Biochemist: The target is a DUF5615 family PIN-like protein from Cyanophyceae.

Target sequence: MLILLDENLLNKQLKQPFTERGYRVLNVYDLRWQGLKDREILERASSYPFDIFITADKNLPHQQNLSRYSIRVIVLNTRAT

Starting minibinder: MKKKLSKKEKIKIEKKQIEFALLMVENPKLFKAFIANGLDKNSKVKQYKDYVELTAIEDGEELTVEFYKKFKFLIEQ

Computed backbone of the complex, before any changes:
Amino acid sequence: MLILLDENLLNKQLKQPFTERGYRVLNVYDLRWQGLKDREILERASSYPFDIFITADKNLPHQQNLSRYSIRVIVLNTRAT
Amino acid sequence: MKKKLSKKEKIKIEKKQIEFALLMVENPKLFKAFIANGLDKNSKVKQYKDYVELTAIEDGEELTVEFYKKFKFLIEQ
């Protein structure tokens, strides 16, 4: 299982839950994909392939047609209400 | 008046959300049962057509993980 963390989730501590379970995790910065548009990130991640893409951008699913991609997308909404 | 989350608080919440995401991914049958029983309506987990959203509100995160573990036990019988 290979996980991609979006550039809004760059804190090194966020990899810890994955590595503790023996999963491989990379972020957008590890791949030098920073600054790419969301569509290109999704295309590259699906072709790599990554199994899961995790992002804190709650607008991404409304801006992209996620059904085009085989990758599972999980959105983290961390704002205090 | 709402406080802005500190970096430490945000990271703590994000780590908990990731831990739940891992339980969900590791237990696809359990997650399907969770959604089929409407439990996402009372939790910080929302299944949409093409993605899942994890929301952190102060009181709900730990209950969601505990509840998911309870359903894992029930499904594996």

Structural biologist: Every structure and binding outcome here is predicted rather than measured.

Biochemist: The first mutant changes binder leucine 22 to phenylalanine. The leucine, in the first helix, rests against the target's Pro17, Phe18, Arg21 and Tyr23. Is the replacement harmful or helpful?

Structural biologist: Very harmful, the prediction suggests. No reliable binding arrangement emerges, perhaps because the rigid ring is too bulky for the space leucine fills. The starting design remains the current lead.

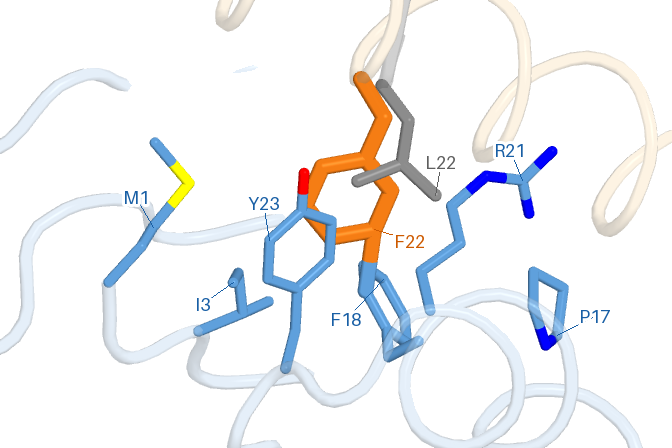
Leucine 22 to phenylalanine, with the old side chain gray, the new one orange, and target residues including Pro17, Phe18, Arg21 and Tyr23 blue. Each close-up shows one of several predicted models, with close polar atoms joined by dashes; the text goes by what most predictions agree on, which may be fewer bonds.

Biochemist: Is the binder improved by changing glycine 60 to aspartate, at a loop position with no lasting target contact?

Structural biologist: It appears so in the model, and this becomes the current lead. The aspartate makes no lasting contact either, so the interface doesn't explain the gain.

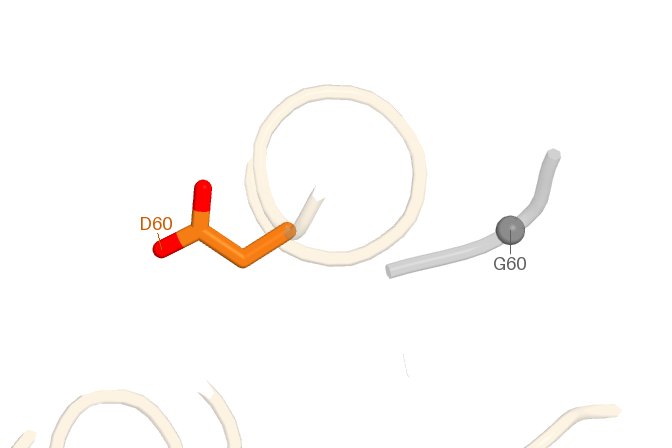
Glycine 60 to aspartate, with the earlier binder overlaid on the new pose.

Biochemist: Binder Lys72, in the third helix, also lacks a stable contact. After changing lysine 72 to glutamate, how well does it bind?

Structural biologist: Better, by prediction, and the replacement is kept. The glutamate doesn't engage the target, so its effect is probably indirect, but the binder shifts. Its Tyr51 meets target His62, and its Thr64 forms a backbone hydrogen bond with target Asn77. The binder's third strand now pairs with target Val73, Val75 and Asn77, as its second strand does in the starting design.

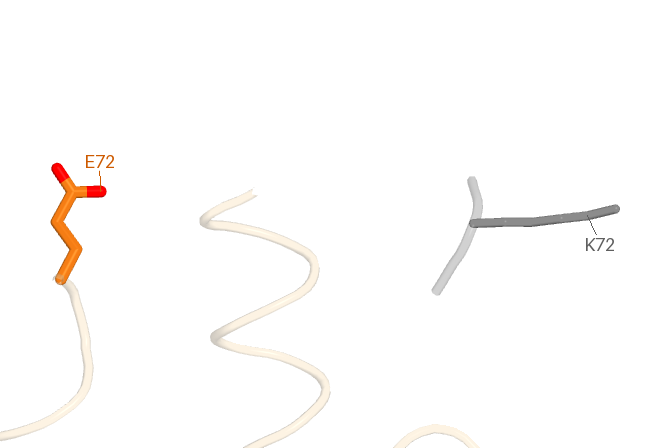
Lysine 72 to glutamate, with the earlier binder overlaid on the new pose.

Biochemist: Next come leucine 5 to glycine, glutamate 26 to aspartate, phenylalanine 67 to asparagine and tyrosine 68 to isoleucine. Binder Leu5, in a loop, grazes target Thr78, and first-helix Glu26 bonds to target Arg21 and Tyr23. On the third strand, Phe67 touches target Ile74, and Tyr68 covers target Pro61, Leu66, Val73 and Val75. Is binding preserved?

Structural biologist: No, predicted binding is greatly reduced, with no convincing complex, and the mutant is dropped. Removing two rings from a hydrophobic surface may be responsible, but no replacement can be blamed individually.

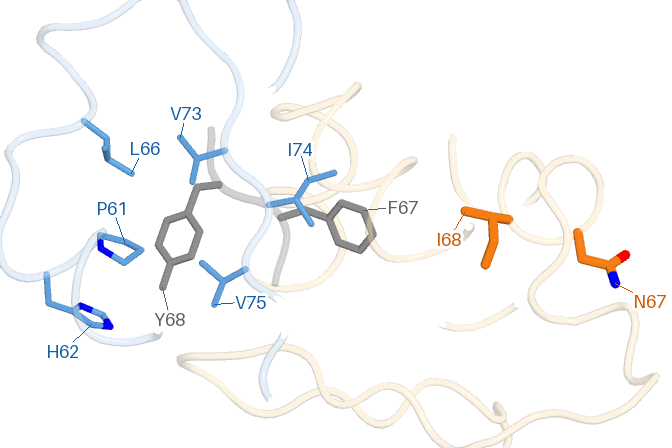
Tyrosine 68 to isoleucine and phenylalanine 67 to asparagine, overlaid on the earlier pose near target Pro61, Leu66, Val73 and Ile74.

Biochemist: What about leucine 22 to isoleucine, glutamate 26 to isoleucine, phenylalanine 67 to tyrosine and lysine 69 to arginine? The first three have the contacts just described, and loop residue Lys69 hydrogen-bonds to the target backbone at Leu66 and Tyr69. Harmful or helpful?

Structural biologist: Strongly harmful in the model, so the current lead stands. Binder Ile22 loses target Tyr23, and binder Ile26 cannot form the salt bridge to target Arg21. Binder Tyr67 hydrogen-bonds to target Arg72, but binder Arg69 brings a like charge close to it. Lost polar bonds and repulsion could both contribute.

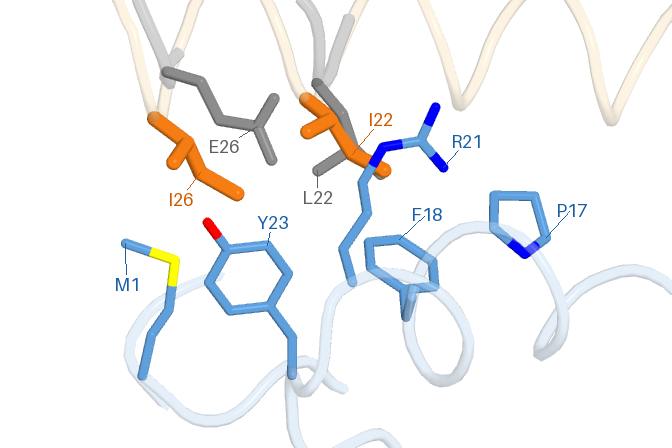
Leucine 22 and glutamate 26 each changed to isoleucine, near target Met1, Pro17, Phe18, Arg21 and Tyr23.

Biochemist: Take glutamate 14 to tyrosine, glutamate 66 to lysine, lysine 69 to asparagine and phenylalanine 71 to aspartate. First-helix Glu14 touches target Leu9 and Leu76, third-strand Glu66 bonds to target Val75 and Asn77, and third-helix Phe71 lies along target Arg72 to Ile74. Is the binder improved?

Structural biologist: It appears not; predicted binding hardly changes, and none is kept. Binder Tyr14 also reaches target Leu14, Ala56 and Thr78, and binder Lys66 and Asn69 still bond to the target backbone, but Asp71 loses the ring's contacts. Gains and losses may cancel.

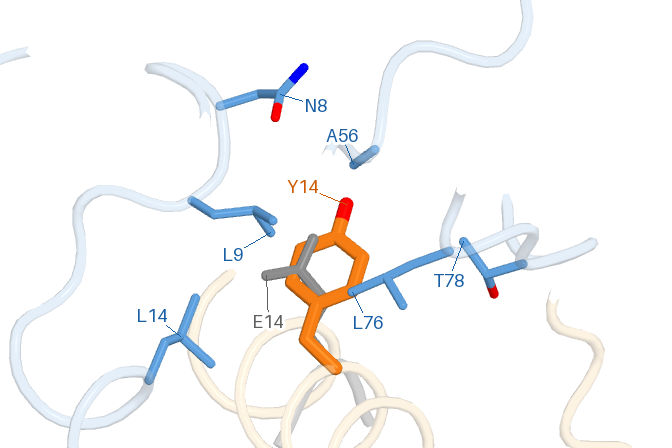
Glutamate 14 to tyrosine, among target Leu9, Leu14, Ala56, Leu76 and Thr78.

Biochemist: Binder Glu61, on the third strand, has no persistent target contact. How is binding after changing glutamate 61 to leucine?

Structural biologist: Predicted to be much weaker, so the mutant is set aside. The leucine finds no partner, yet the binder shifts, and its Tyr51 and Thr64 lose target His62 and Asn77. Local contacts don't explain the move.

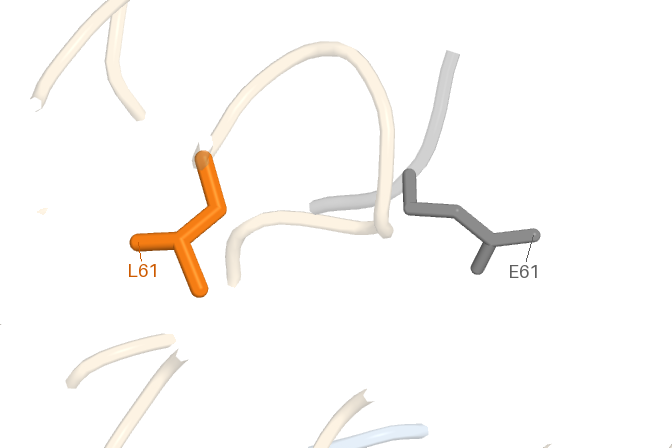
Glutamate 61 to leucine, with the earlier binder overlaid on the new pose.

Biochemist: In the binder's first helix, Gln17 leans on target Leu76 and hydrogen-bonds to target Thr78 and the Asn77 backbone. Is binding preserved with glutamine 17 to arginine?

Structural biologist: Yes, essentially preserved in the prediction, though glutamine stays. Arginine loses the backbone bond but retains the other contacts and lies against target Thr78, which may compensate.

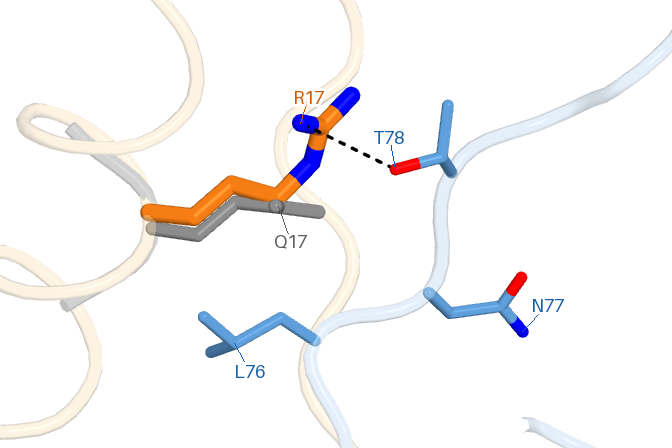
Glutamine 17 to arginine, beside target Leu76, Asn77 and Thr78.

Biochemist: Further along that helix, Val25 touches target Met1. Does valine 25 to leucine hurt or help?

Structural biologist: Neither, going by the model, and valine stays. Leucine only brushes target Ile52 and Ile74, so its extra carbon seems to add little packing.

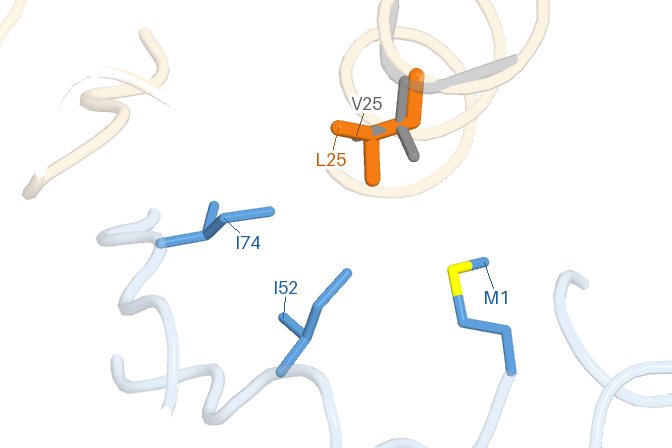
Valine 25 to leucine, near target Met1, Ile52 and Ile74.

Biochemist: Is the binder improved by lysine 69 to methionine, where the lysine bonds to the backbone of target Leu66 and Tyr69?

Structural biologist: It appears not; computed binding is about the same, and the current lead stands. Methionine loses those bonds and makes no stable contact, suggesting they are dispensable here.

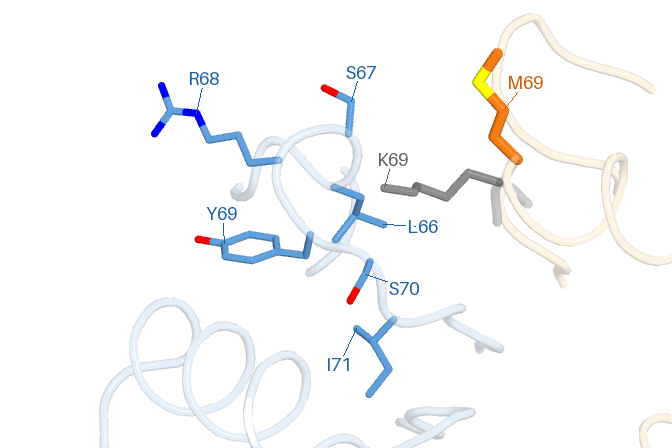
Lysine 69 to methionine, beside target Leu66 through Ile71.

Biochemist: Binder Tyr68 covers target Pro61, Leu66, Val73 and Val75, and pairs with the Val73 backbone. After tyrosine 68 to leucine alone, how well does it bind?

Structural biologist: Far less well, the prediction says, so tyrosine stays. Leucine has no lasting hold on the target, and the binder shifts, losing its Thr64 pairing with target Asn77. A branched hydrophobic side chain apparently cannot replace the broad tyrosine.

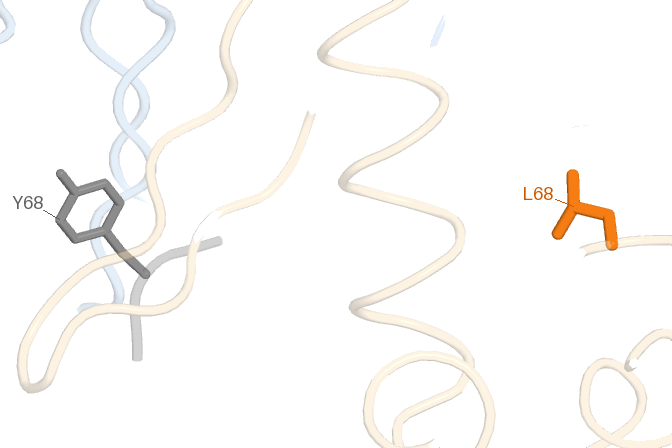
Tyrosine 68 to leucine, with the earlier binder overlaid on the new pose.

Biochemist: Binder Glu19, in the first helix, rests on target Pro17. Does binding survive glutamate 19 to aspartate?

Structural biologist: Yes, predicted binding is essentially unchanged, and the replacement isn't kept. Aspartate trades that packing for a salt bridge with target Arg21, while binder Lys69 loses its bond to target Leu66. The exchange seems roughly even.

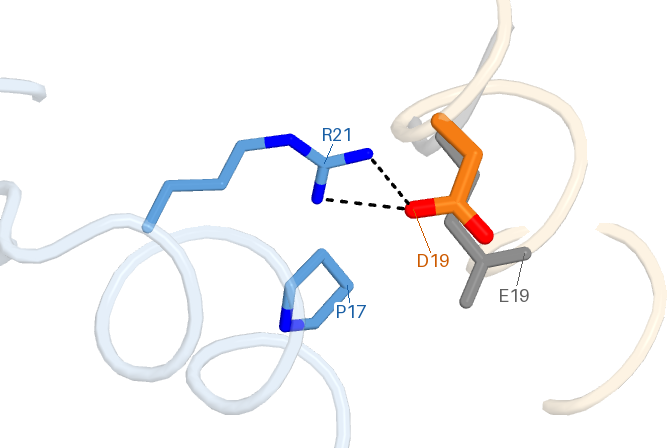
Glutamate 19 to aspartate, near target Pro17 and Arg21.

Biochemist: Now isoleucine 13 to threonine, glutamine 17 to tryptophan, glutamate 26 to glutamine and lysine 70 to arginine. First-helix Ile13 grazes target Thr78, Gln17 and Glu26 make their polar bonds, and third-helix Lys70 has no regular partner. Harmful or helpful?

Structural biologist: Harmful, by prediction, and none is kept. Binder Trp17 loses the hydrogen bonds to target Asn77 and Thr78, and binder Gln26 holds target Tyr23 but loses the salt bridge. Binder Thr13 makes no stable contact, while Arg70 touches target Arg72. The missing polar bonds are plausible causes, though neither loss is isolated.

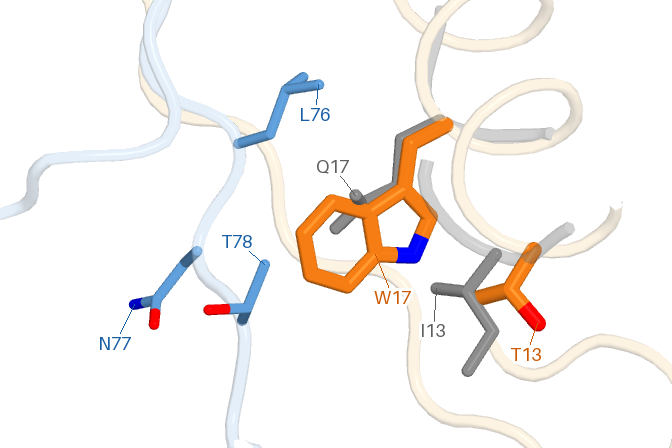
Glutamine 17 to tryptophan and isoleucine 13 to threonine, near target Leu76, Asn77 and Thr78.

Biochemist: The binder's first residue has no settled target contact. Is methionine 1 to asparagine an improvement?

Structural biologist: It appears not; modelled binding worsens sharply, and methionine stays. The binder shifts, its Tyr51 returning to target Pro61 and Leu66 as in the starting design, and its Thr64 leaving target Asn77. The new asparagine doesn't engage the target, so the cause is unclear.

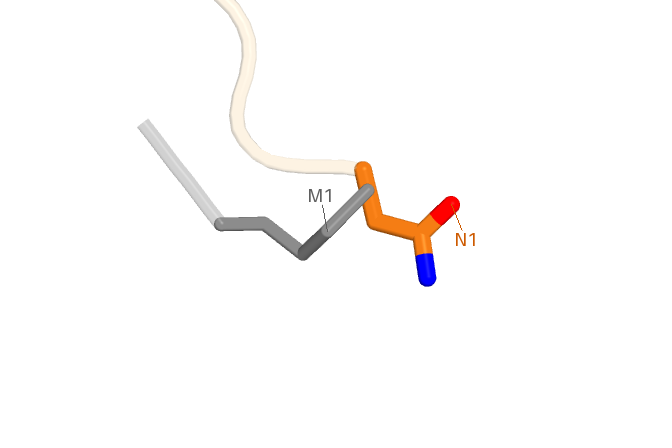
Methionine 1 to asparagine, with the earlier binder overlaid on the new pose.

Biochemist: On the binder's second strand, Glu53 only just reaches target Asn77. How is binding after glutamate 53 to tyrosine?

Structural biologist: Expected to be much poorer, so the current lead stands. The ring meets target Lys58 and Val75, but the binder moves, and its Tyr51 and Thr64 again lose target His62 and Asn77. The added bulk may compete with the third strand for that surface.

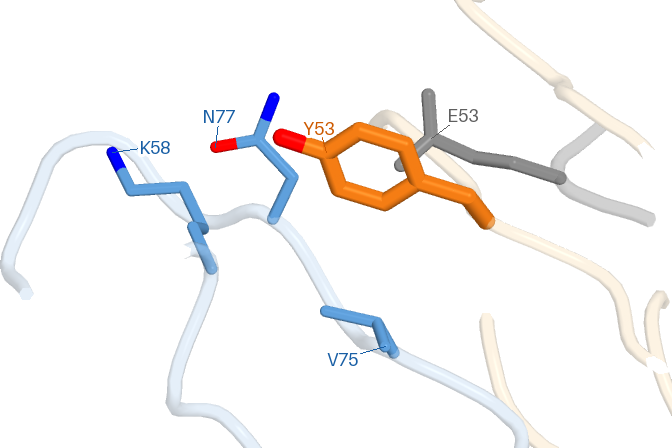
Glutamate 53 to tyrosine near target Lys58, Val75 and Asn77, with the earlier binder overlaid on the new pose.

Biochemist: Consider glutamate 61 to leucine, glutamate 66 to asparagine, lysine 69 to arginine and lysine 70 to tyrosine. Binder Glu66 bonds to target Val75 and Asn77, and binder Lys69 to target Leu66 and Tyr69; the other two lack stable contacts. Is binding preserved?

Structural biologist: Preserved and improved, in the prediction, and all four enter the current lead. Binder Asn66 keeps both bonds, and Arg69 additionally bonds to the backbone of target Ser70 and Ile71, as suits a side chain rich in hydrogen-bond donors. Binder Leu61 and Tyr70 find no partners, but Glu53, Glu72 and Phe73 engage target Asn77, Arg72 and Ile52, respectively. No single replacement earns the credit, and Leu61, damaging alone, shows how much context matters.

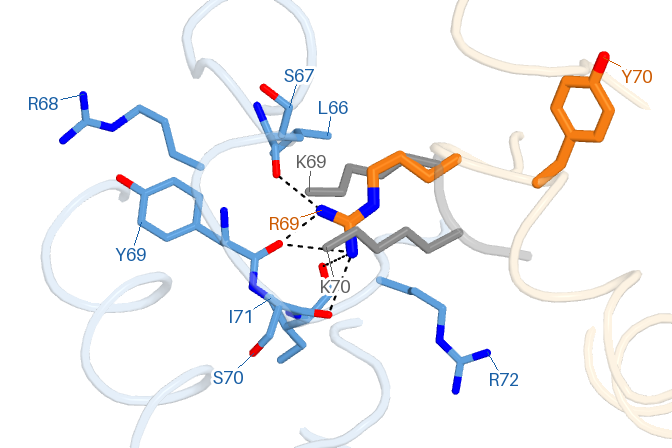
Lysine 69 to arginine and lysine 70 to tyrosine, beside target Leu66 through Arg72.

Biochemist: Then glutamine 17 to aspartate, glutamate 19 to leucine, glutamate 53 to lysine and tyrosine 68 to phenylalanine. Binder Gln17 and Glu53 both bond to target Asn77, Glu19 touches target Pro17, and Tyr68 now adds a hydrogen bond to target His62. Harmful or helpful?

Structural biologist: Severely harmful, the model indicates, with no dependable placement on the target, so the mutant is dropped. Phenylalanine lacks tyrosine's hydroxyl, and aspartate cannot donate hydrogen bonds as glutamine does, but any of the four could contribute.

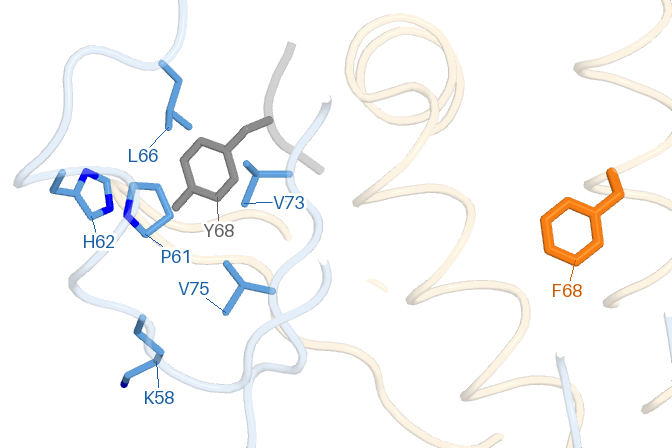
Tyrosine 68 to phenylalanine, overlaid on the earlier pose near target Pro61, His62, Leu66, Val73 and Val75.

Biochemist: Binder Lys15, in the first helix, hydrogen-bonds to target Gln16 and touches target Pro17. Is the binder improved by lysine 15 to threonine?

Structural biologist: It appears not; predicted binding stays about level, and lysine is retained. Threonine merely skims target Leu14 and Pro17, so the lysine's bond probably contributes little.

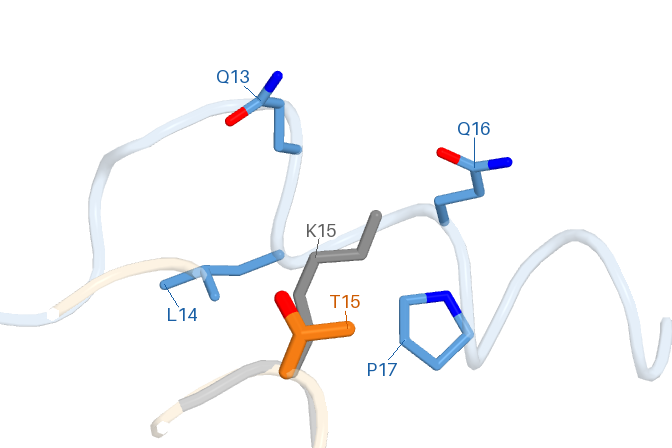
Lysine 15 to threonine, near target Gln13, Leu14, Gln16 and Pro17.

Biochemist: Which design is best overall?

Structural biologist: The one combining glycine 60 to aspartate, glutamate 61 to leucine, glutamate 66 to asparagine, lysine 69 to arginine, lysine 70 to tyrosine and lysine 72 to glutamate. It is predicted to bind far better than the starting design.

Final sequence: MKKKLSKKEKIKIEKKQIEFALLMVENPKLFKAFIANGLDKNSKVKQYKDYVELTAIEDDLELTVNFYRYFEFLIEQ

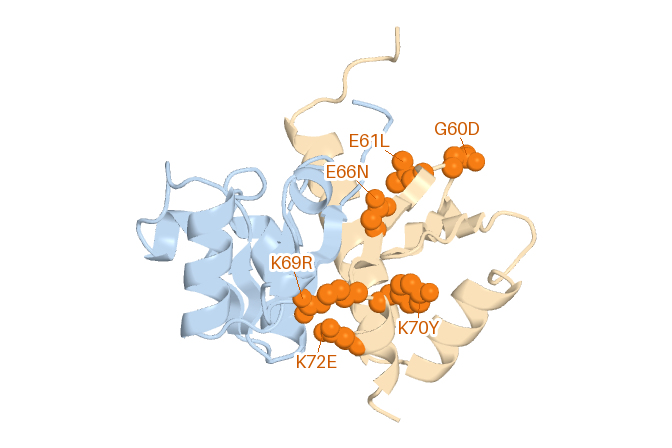
The final complex, with the target pale blue, the binder pale orange and side chains that differ from the start as orange spheres.

Biochemist: So what does this target want from a binder?

Structural biologist: The predictions favor a helix and a strand working together. On the binder's helix, hydrophobic Ile18 and Leu22 cover the patch around target Pro17 and Phe18, with leucine much preferred to phenylalanine at 22. The favored designs flank them with a hydrogen-bond donor at 17, facing target Thr78, and glutamate at 26, facing target Arg21 and Tyr23, although that glutamate is only ever replaced in combination.

On the strand, they favor binder positions 64, 66 and 68 pairing with the backbone of target Asn77, Val75 and Val73, and tyrosine at 68 covering target Pro61, His62 and Leu66. Asparagine at 66 and arginine at 69 belong to the best combination without being individually established, while binder positions 15, 19, 25 and 69 each tolerate a substitution.

They disfavor a ring at 22 or 53, an aliphatic residue at 68, and combinations that strip the helix's polar bonds. Even replacements away from the interface need checking, because they can shift the predicted strand pairing.